Antibody variants against HxsD

The target is the His-Xaa-Ser system protein HxsD from Burkholderiales: MTTTVRPLLSGNIRKGSMPEIRFDSTLYSADTIKRALYRMSDRLSADIQTGDGCFICTLHFLPGKSPESIAYDVANFRKEVLDQDLREKIRTETESVRNLILAHAFSKTGLIADEQVSAH

The starting antibody Fv, numbered sequentially along each chain, is: VH: EVQLVESGGGLVQPGGSLRLSCAASGFTLSDYEIHWVRQAPGKGLEWVASISKAINLRSYADSVKGRFTISADTSKNTAYLQMNSLRAEDTAVYYCARDLTGVTAEIPLGGYLDYWGQGTLVTVSS VL: DIQMTQSPSSLSASVGDRVTITCRASQSIGNYLAWYQQKPGKAPKLLIYSATSLHSGVPSRFSGSRSGTDFTLTISSLQPEDFATYYCQQTYNLPGGTFGQGTKVEIK

A model of the two together, with the target as the first chain:
Amino acid sequence: MTTTVRPLLSGNIRKGSMPEIRFDSTLYSADTIKRALYRMSDRLSADIQTGDGCFICTLHFLPGKSPESIAYDVANFRKEVLDQDLREKIRTETESVRNLILAHAFSKTGLIADEQVSAH
Amino acid sequence: EVQLVESGGGLVQPGGSLRLSCAASGFTLSDYEIHWVRQAPGKGLEWVASISKAINLRSYADSVKGRFTISADTSKNTAYLQMNSLRAEDTAVYYCARDLTGVTAEIPLGGYLDYWGQGTLVTVSS
Amino acid sequence: DIQMTQSPSSLSASVGDRVTITCRASQSIGNYLAWYQQKPGKAPKLLIYSATSLHSGVPSRFSGSRSGTDFTLTISSLQPEDFATYYCQQTYNLPGGTFGQGTKVEIK
Repeated sequence: MTTTVRPLLSGNIRKGSMPEIRFDSTLYSADTIKRALYRMSDRLSADIQTGDGCFICTLHFLPGKSPESIAYDVANFRKEVLDQDLREKIRTETESVRNLILAHAFSKTGLIADEQVSAH
Repeated sequence: EVQLVESGGGLVQPGGSLRLSCAASGFTLSDYEIHWVRQAPGKGLEWVASISKAINLRSYADSVKGRFTISADTSKNTAYLQMNSLRAEDTAVYYCARDLTGVTAEIPLGGYLDYWGQGTLVTVSS
Repeated sequence: DIQMTQSPSSLSASVGDRVTITCRASQSIGNYLAWYQQKPGKAPKLLIYSATSLHSGVPSRFSGSRSGTDFTLTISSLQPEDFATYYCQQTYNLPGGTFGQGTKVEIK
């Protein structure tokens, strides 16, 4: 994310241009980006391709939207990506802790086979 | 009952164009991701492009960006791959495939391909 | 860009053998990993999704596991119909998933 935070955030949307947002391909899952696009699907669409160690989202908007409205939607999309990334990390951390607690509790009693205790 | 049928392959000269079609039946195409995956003769699988109408997303492999365009016509339940500026290395069997899960905020989206067509051969040769 | 390294590239085994195929990701990809089977002249068939989940209709002799960035497909007792090439695919990052190079399984 750090490599793409600034290029188009300033509202520097050229007339007739389609804003590009770059995401570090090692930091954000496809699932995160797709969930963000789902939440924004009534406002924008995206074309995605690779470039220089990141993936590049080219955003498209309905004809006639003002530059200010486009800038607002770009900013909201970036925020939605961060929100979905946080949700994924919380899901993963919560699930792992819960699984570890259950594995520990039951592995000492023999009620759950040890091969069912796996790190997630 | 779920079926995907590719068509439009053939022999084409370098620099030429072809349009592949992927006719879907047994499901509503716009509820799923549709992917194109190609396989050069004697080689492995290479992902090419995908489209999800549900989230307004198109994605392309670096090897085809700028040359290939994926699209879908929901009224015909058909996806398309427009291939321009074809090169010898584009020679392959092209499969279309559907993702397993479809769209939901509670389940990880996409990418697992559970139904595949039979493939259509594209040969780019002088 | 995520590299998927499959090993071995090919193997020969007898009916009844336990067969293990490994796929290593060049970075953490969580459980975003699928396994496919492809027979000559046919389209690939999904076996395992989300690293460990058995797809509907796939025989229970197939299983998937993960240890960090190492993923394993296991066939507990190889059958004659399991002669095929097997591919892993990461689905972690965009624009689309990367496939491993494939492992050809030949039955002696």

All structures and effects on binding described here come from computer prediction, not from experiment.

The first variant combines heavy-chain R58Q and L109P. R58 forms a salt bridge with target D47 and backbone hydrogen bonds with target A46 and I48, while L109 touches target D31, K34 and R35. The variant ranks lower, so the starting design remains the parent. Q58 keeps the backbone bonds but loses D47, and P109 bonds to K34 through its backbone. The lost charge pair is a plausible cost, though proline may also contribute.

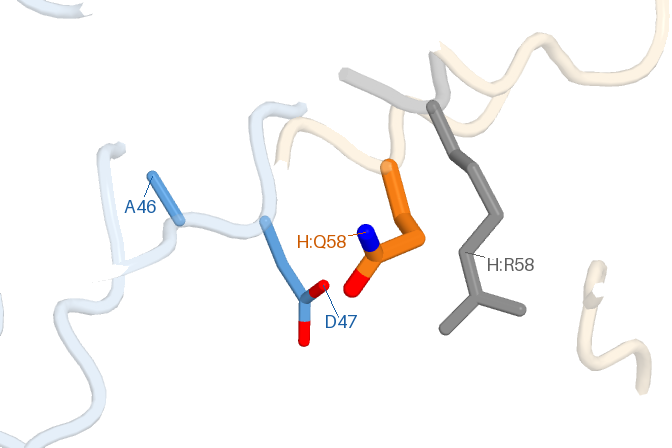
Heavy-chain R58Q beside target A46 and D47, with the old side chain gray, the new one orange and target residues blue. The close-ups each come from a single predicted structure, whose polar contacts are dashed; a bond that most other predictions lack is treated as absent in the text.

Heavy-chain L109K and G110T come next, replacing that same leucine and a glycine that only grazes target K34. The pair is expected to enhance affinity and becomes the parent. K109 has no lasting contact, but T110 packs against K34 and hydrogen-bonds to it. Heavy-chain Y60 and A61 also gain backbone bonds to target T50 and Q49, respectively. Threonine's hydroxyl probably suits the lysine, and the framework may sit better along the target's strand.

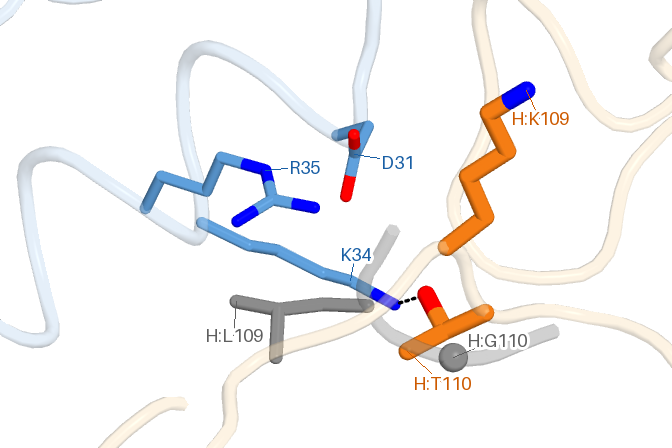
Heavy-chain L109K and G110T with target D31, K34 and R35.

Heavy-chain I107H and T110D are then joined with light-chain Y92I and N93T. In the parent, I107 bonds through its backbone to target R35, T110 holds target K34, Y92 lies against target Y28, S29 and A30, and N93 touches target S25. By the model, this variant is far less likely to bind. No reliable pose emerges, so the damage cannot be traced to one swap.

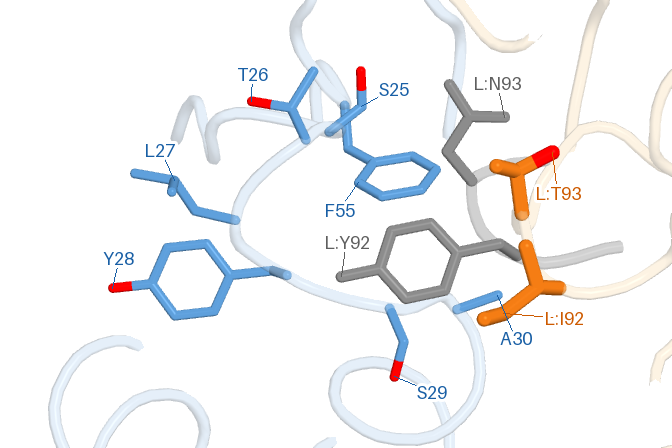
Light-chain Y92I and N93T near target S25 to A30 and F55.

Another variant pairs heavy-chain E33Y with light-chain Y92G. E33 makes a salt bridge with target K34, and Y92 rests on the target's Y28–S29 loop. It ranks far worse, and its placement is uncertain. Removing both a charge pair and an aromatic packing surface could explain this.

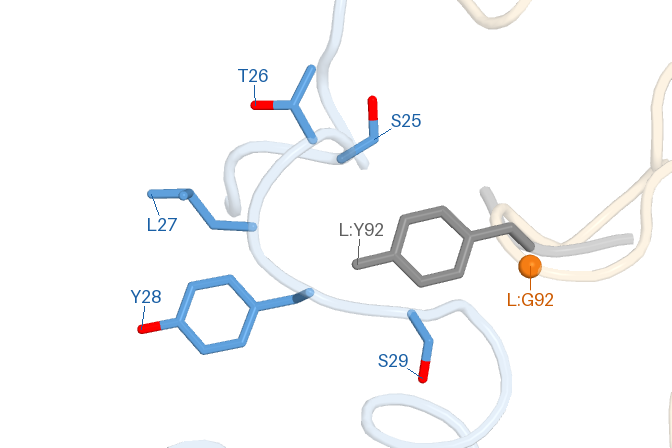
Light-chain Y92G, overlaid on the parent's pose, with target S25 to S29.

Heavy-chain L57E and T110K change a leucine nestled among target K34, L37, A46 and I48, and the threonine bonded to K34. The combination is predicted to be strongly deleterious, with no dependable complex. Glutamate would bring charge into a largely hydrophobic patch, while lysine could repel K34.

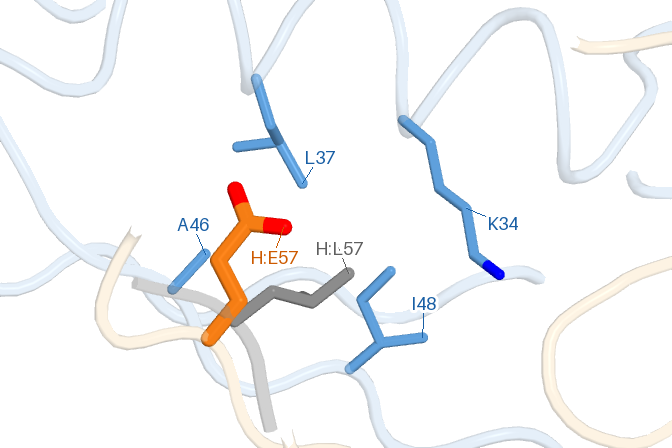
Heavy-chain L57E, overlaid on the parent's pose, with target K34, L37, A46 and I48.

Heavy-chain K109I and T110Y replace a lysine with no regular partner and, again, the threonine on target K34. These swaps are expected to reduce affinity, and the parent stays. I109 brushes target D31 and R35, and Y110 packs on D31 and K34 with a backbone bond to D31. However, the hydrogen bond to K34 goes, as do the recently gained framework bonds to target Q49 and T50. The bulky ring may shift the antibody at the strand's expense.

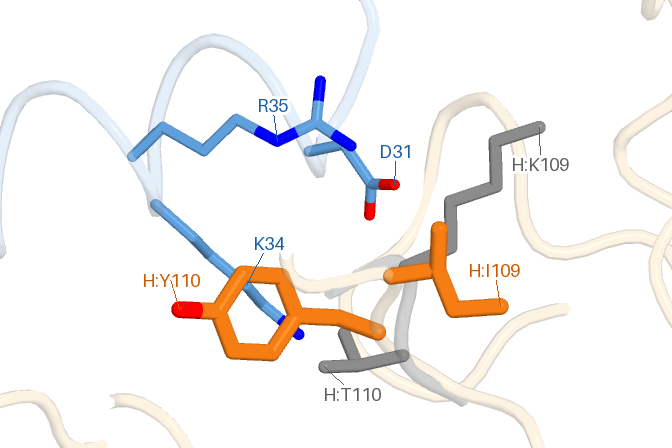
Heavy-chain K109I and T110Y with target D31, K34 and R35.

Heavy-chain L57E returns alongside light-chain N93D, L94F and P95K. L57 fills the hydrophobic patch, and the light-chain residues touch target S25, T50 and K34, respectively. The variant ranks far lower and finds no convincing position on the target. L57E is again a suspect, but so is putting a lysine beside K34.

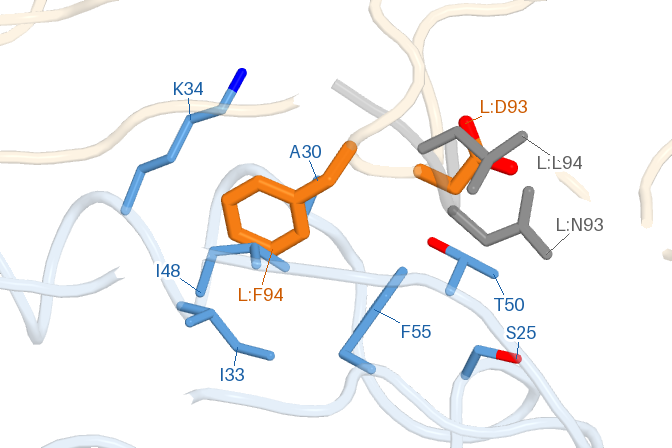
Light-chain N93D and L94F with target residues including S25, K34, T50 and F55.

Heavy-chain E33S and light-chain Y92D revisit the salt bridge to target K34 and the ring on target Y28 and S29. Binding becomes much less likely, by the model, and the pose is unresolved. Different replacements at these two positions thus fare alike, suggesting that at least one of the original side chains matters.

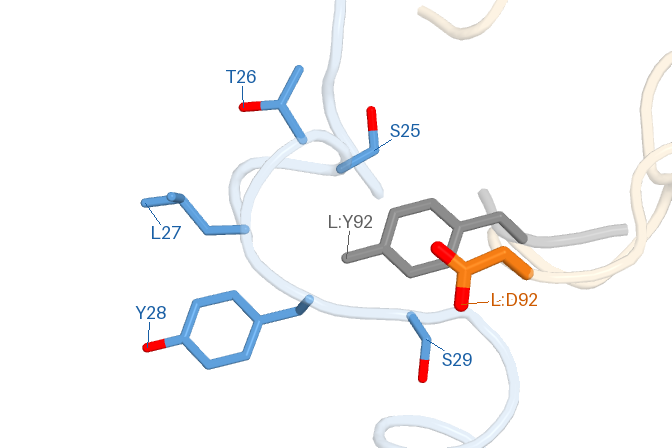
Light-chain Y92D, overlaid on the parent's pose, with target S25 to S29.

The next swaps are heavy-chain P108L and light-chain L94S. P108 only skims target D31 and R35, and L94 packs on target T50. This variant ranks higher and takes over as the parent. L108 packs against target K34 and R35 and makes a backbone bond to R35, which heavy-chain I107 gives up. S94 still touches T50. Leucine may help by covering the aliphatic stems of the basic residues, although neither swap is tested alone.

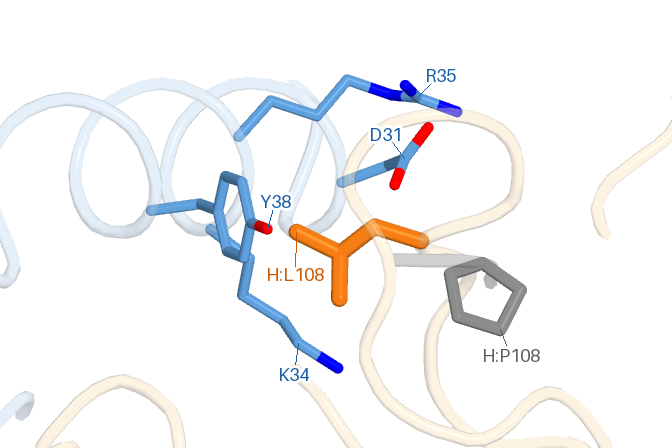
Heavy-chain P108L with target D31, K34, R35 and Y38.

Heavy-chain I55Y, L57K and A105W are combined with light-chain Y92T. I55 packs on target K34 and Y38, L57 occupies its hydrophobic patch, A105 touches target R35 and Y38, and Y92 lines the target loop from T26 to A30. The set is expected to reduce affinity sharply. The antibody docks differently: Y55 reaches target S41 and D42, K57 pairs with target D47, T92 bonds to K34, and W105 has no stable contact. The new polar interactions apparently cannot make up for the original fit.

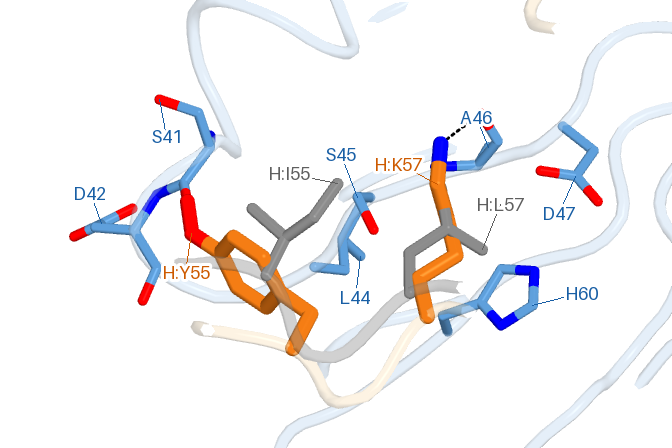
Heavy-chain I55Y and L57K near target S41, D42, A46, D47 and H60, with the parent overlaid on the variant's pose.

Heavy-chain I55F and light-chain N93H alter residues that lie against target K34 and Y38, and target S25, respectively. The pair is predicted to be neutral and is not kept. F55 packs on Y38 and target S41, while H93 hydrogen-bonds to the S25 backbone. Y38 gains other heavy-chain neighbors but loses A105, so the changes may simply balance.

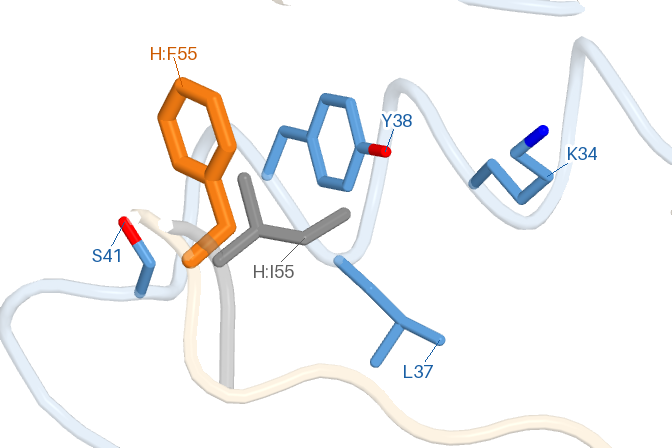
Heavy-chain I55F with target K34, L37, Y38 and S41.

Heavy-chain E33G and A105G remove the side chains that pair with target K34 and pack on target Y38. The variant ranks much worse, with no trustworthy pose. Because light-chain Y92 is intact here, suspicion of the lost E33 salt bridge grows, though glycine at 105 could also loosen its loop.

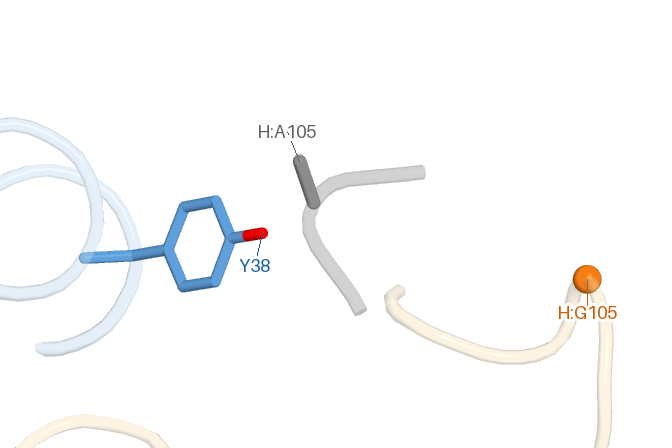
Heavy-chain A105G, overlaid on the parent's pose, with target Y38.

Heavy-chain S52I, A54D, G102P and I107P change residues with little contact: S52 and G102 have no consistent partner, A54 grazes target S41, and I107 grazes target R35. Together they are predicted to be beneficial, and the variant becomes the parent. I52 and heavy-chain V103 now pack on target Y38, D54 hydrogen-bonds to it, and P107 meets target R91. P102 stays clear of the target, and heavy-chain N56 loses its hold on target S45 and A46. Enclosing Y38 probably helps, and the prolines may stiffen CDR-H3, but their shares cannot be separated.

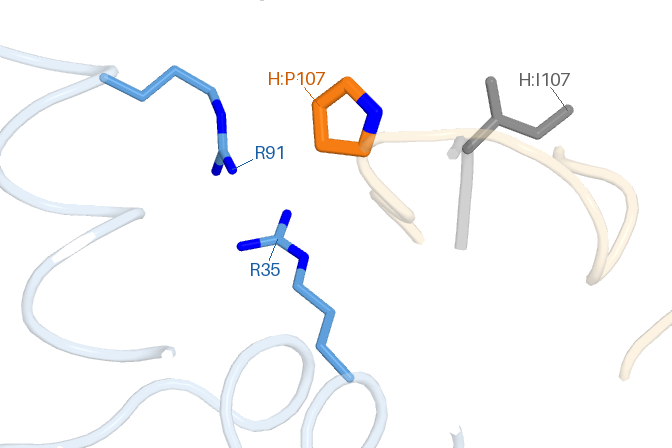
Heavy-chain I107P with target R35 and R91.

Heavy-chain L108R and K109Q are tried with light-chain N31S and P95K. L108 bonds through its backbone to target R35, K109 lightly touches target D31 and R35, N31 has no persistent contact, and P95 packs on target K34. The model finds this variant far less likely to bind and cannot place it with confidence. Added positive charge near K34 and R35 is a reasonable explanation.

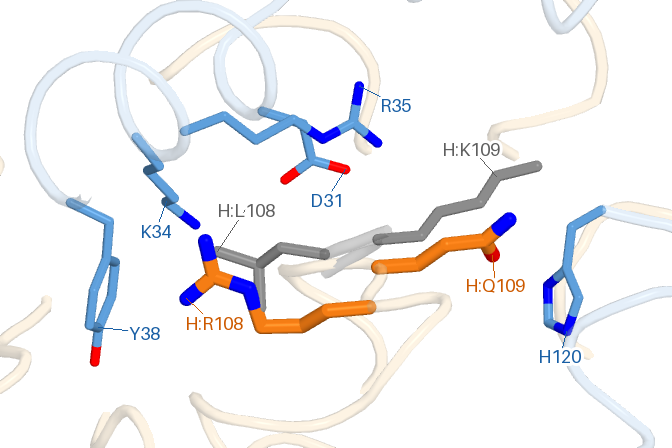
Heavy-chain L108R and K109Q, overlaid on the parent's pose, with target residues including D31, K34, R35 and Y38.

Light-chain N31S and S53T change residues that have no sustained contact with the target. The ranking is essentially unchanged, and the parent is retained. Neither new side chain engages the target, which fits the neutral prediction.

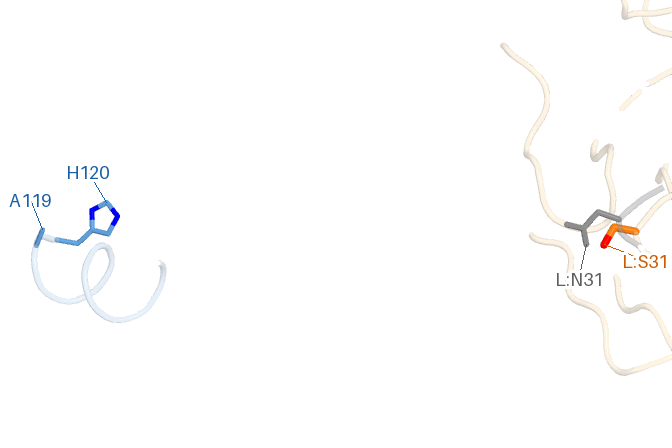
Light-chain N31S with target A119 and H120.

The best design carries heavy-chain S52I, A54D, G102P, I107P, P108L, L109K and G110T, plus light-chain L94S. It ranks far higher than the start and has a confidently modelled interface. Its sequence is: VH: EVQLVESGGGLVQPGGSLRLSCAASGFTLSDYEIHWVRQAPGKGLEWVASIIKDINLRSYADSVKGRFTISADTSKNTAYLQMNSLRAEDTAVYYCARDLTPVTAEPLKTGYLDYWGQGTLVTVSS VL: DIQMTQSPSSLSASVGDRVTITCRASQSIGNYLAWYQQKPGKAPKLLIYSATSLHSGVPSRFSGSRSGTDFTLTISSLQPEDFATYYCQQTYNSPGGTFGQGTKVEIK

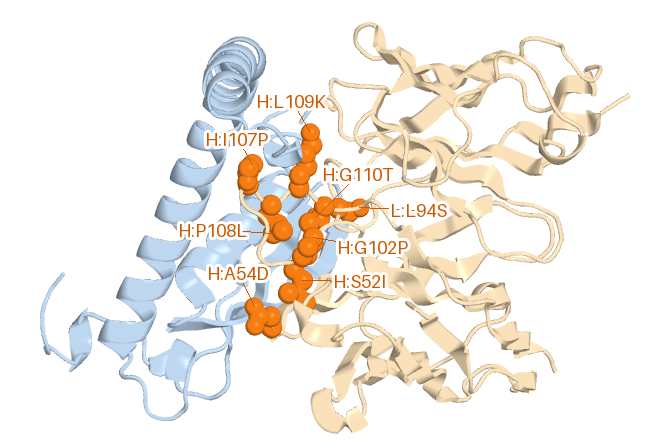
The whole final complex, with the target pale blue, the binder pale orange and side chains that differ from the start as orange spheres.

The predictions favor a binder that grips the target's helix from D31 to Y38 together with the neighboring strand. Target K34 is best served by an acid at heavy-chain 33 and a small hydrogen-bonding residue at heavy-chain 110. Target Y38 suits hydrophobic side chains at heavy-chain 52, 55 and 103, with a hydrogen-bond partner at 54. Along the strand, the preferred arrangement has heavy-chain L57 against target L37, A46 and I48, R58 paired with target D47, and framework backbone bonds reaching target T50. On the light chain, Y92 covers target Y28 and S29, while Y32 bonds to target D31 and E88.

The predictions disfavor charge at heavy-chain 57, charge or bulk at heavy-chain 110, basic residues at heavy-chain 108 or light-chain 95, and loss of heavy-chain E33 or light-chain Y92. Since every variant combines swaps, these preferences remain inferences about individual positions.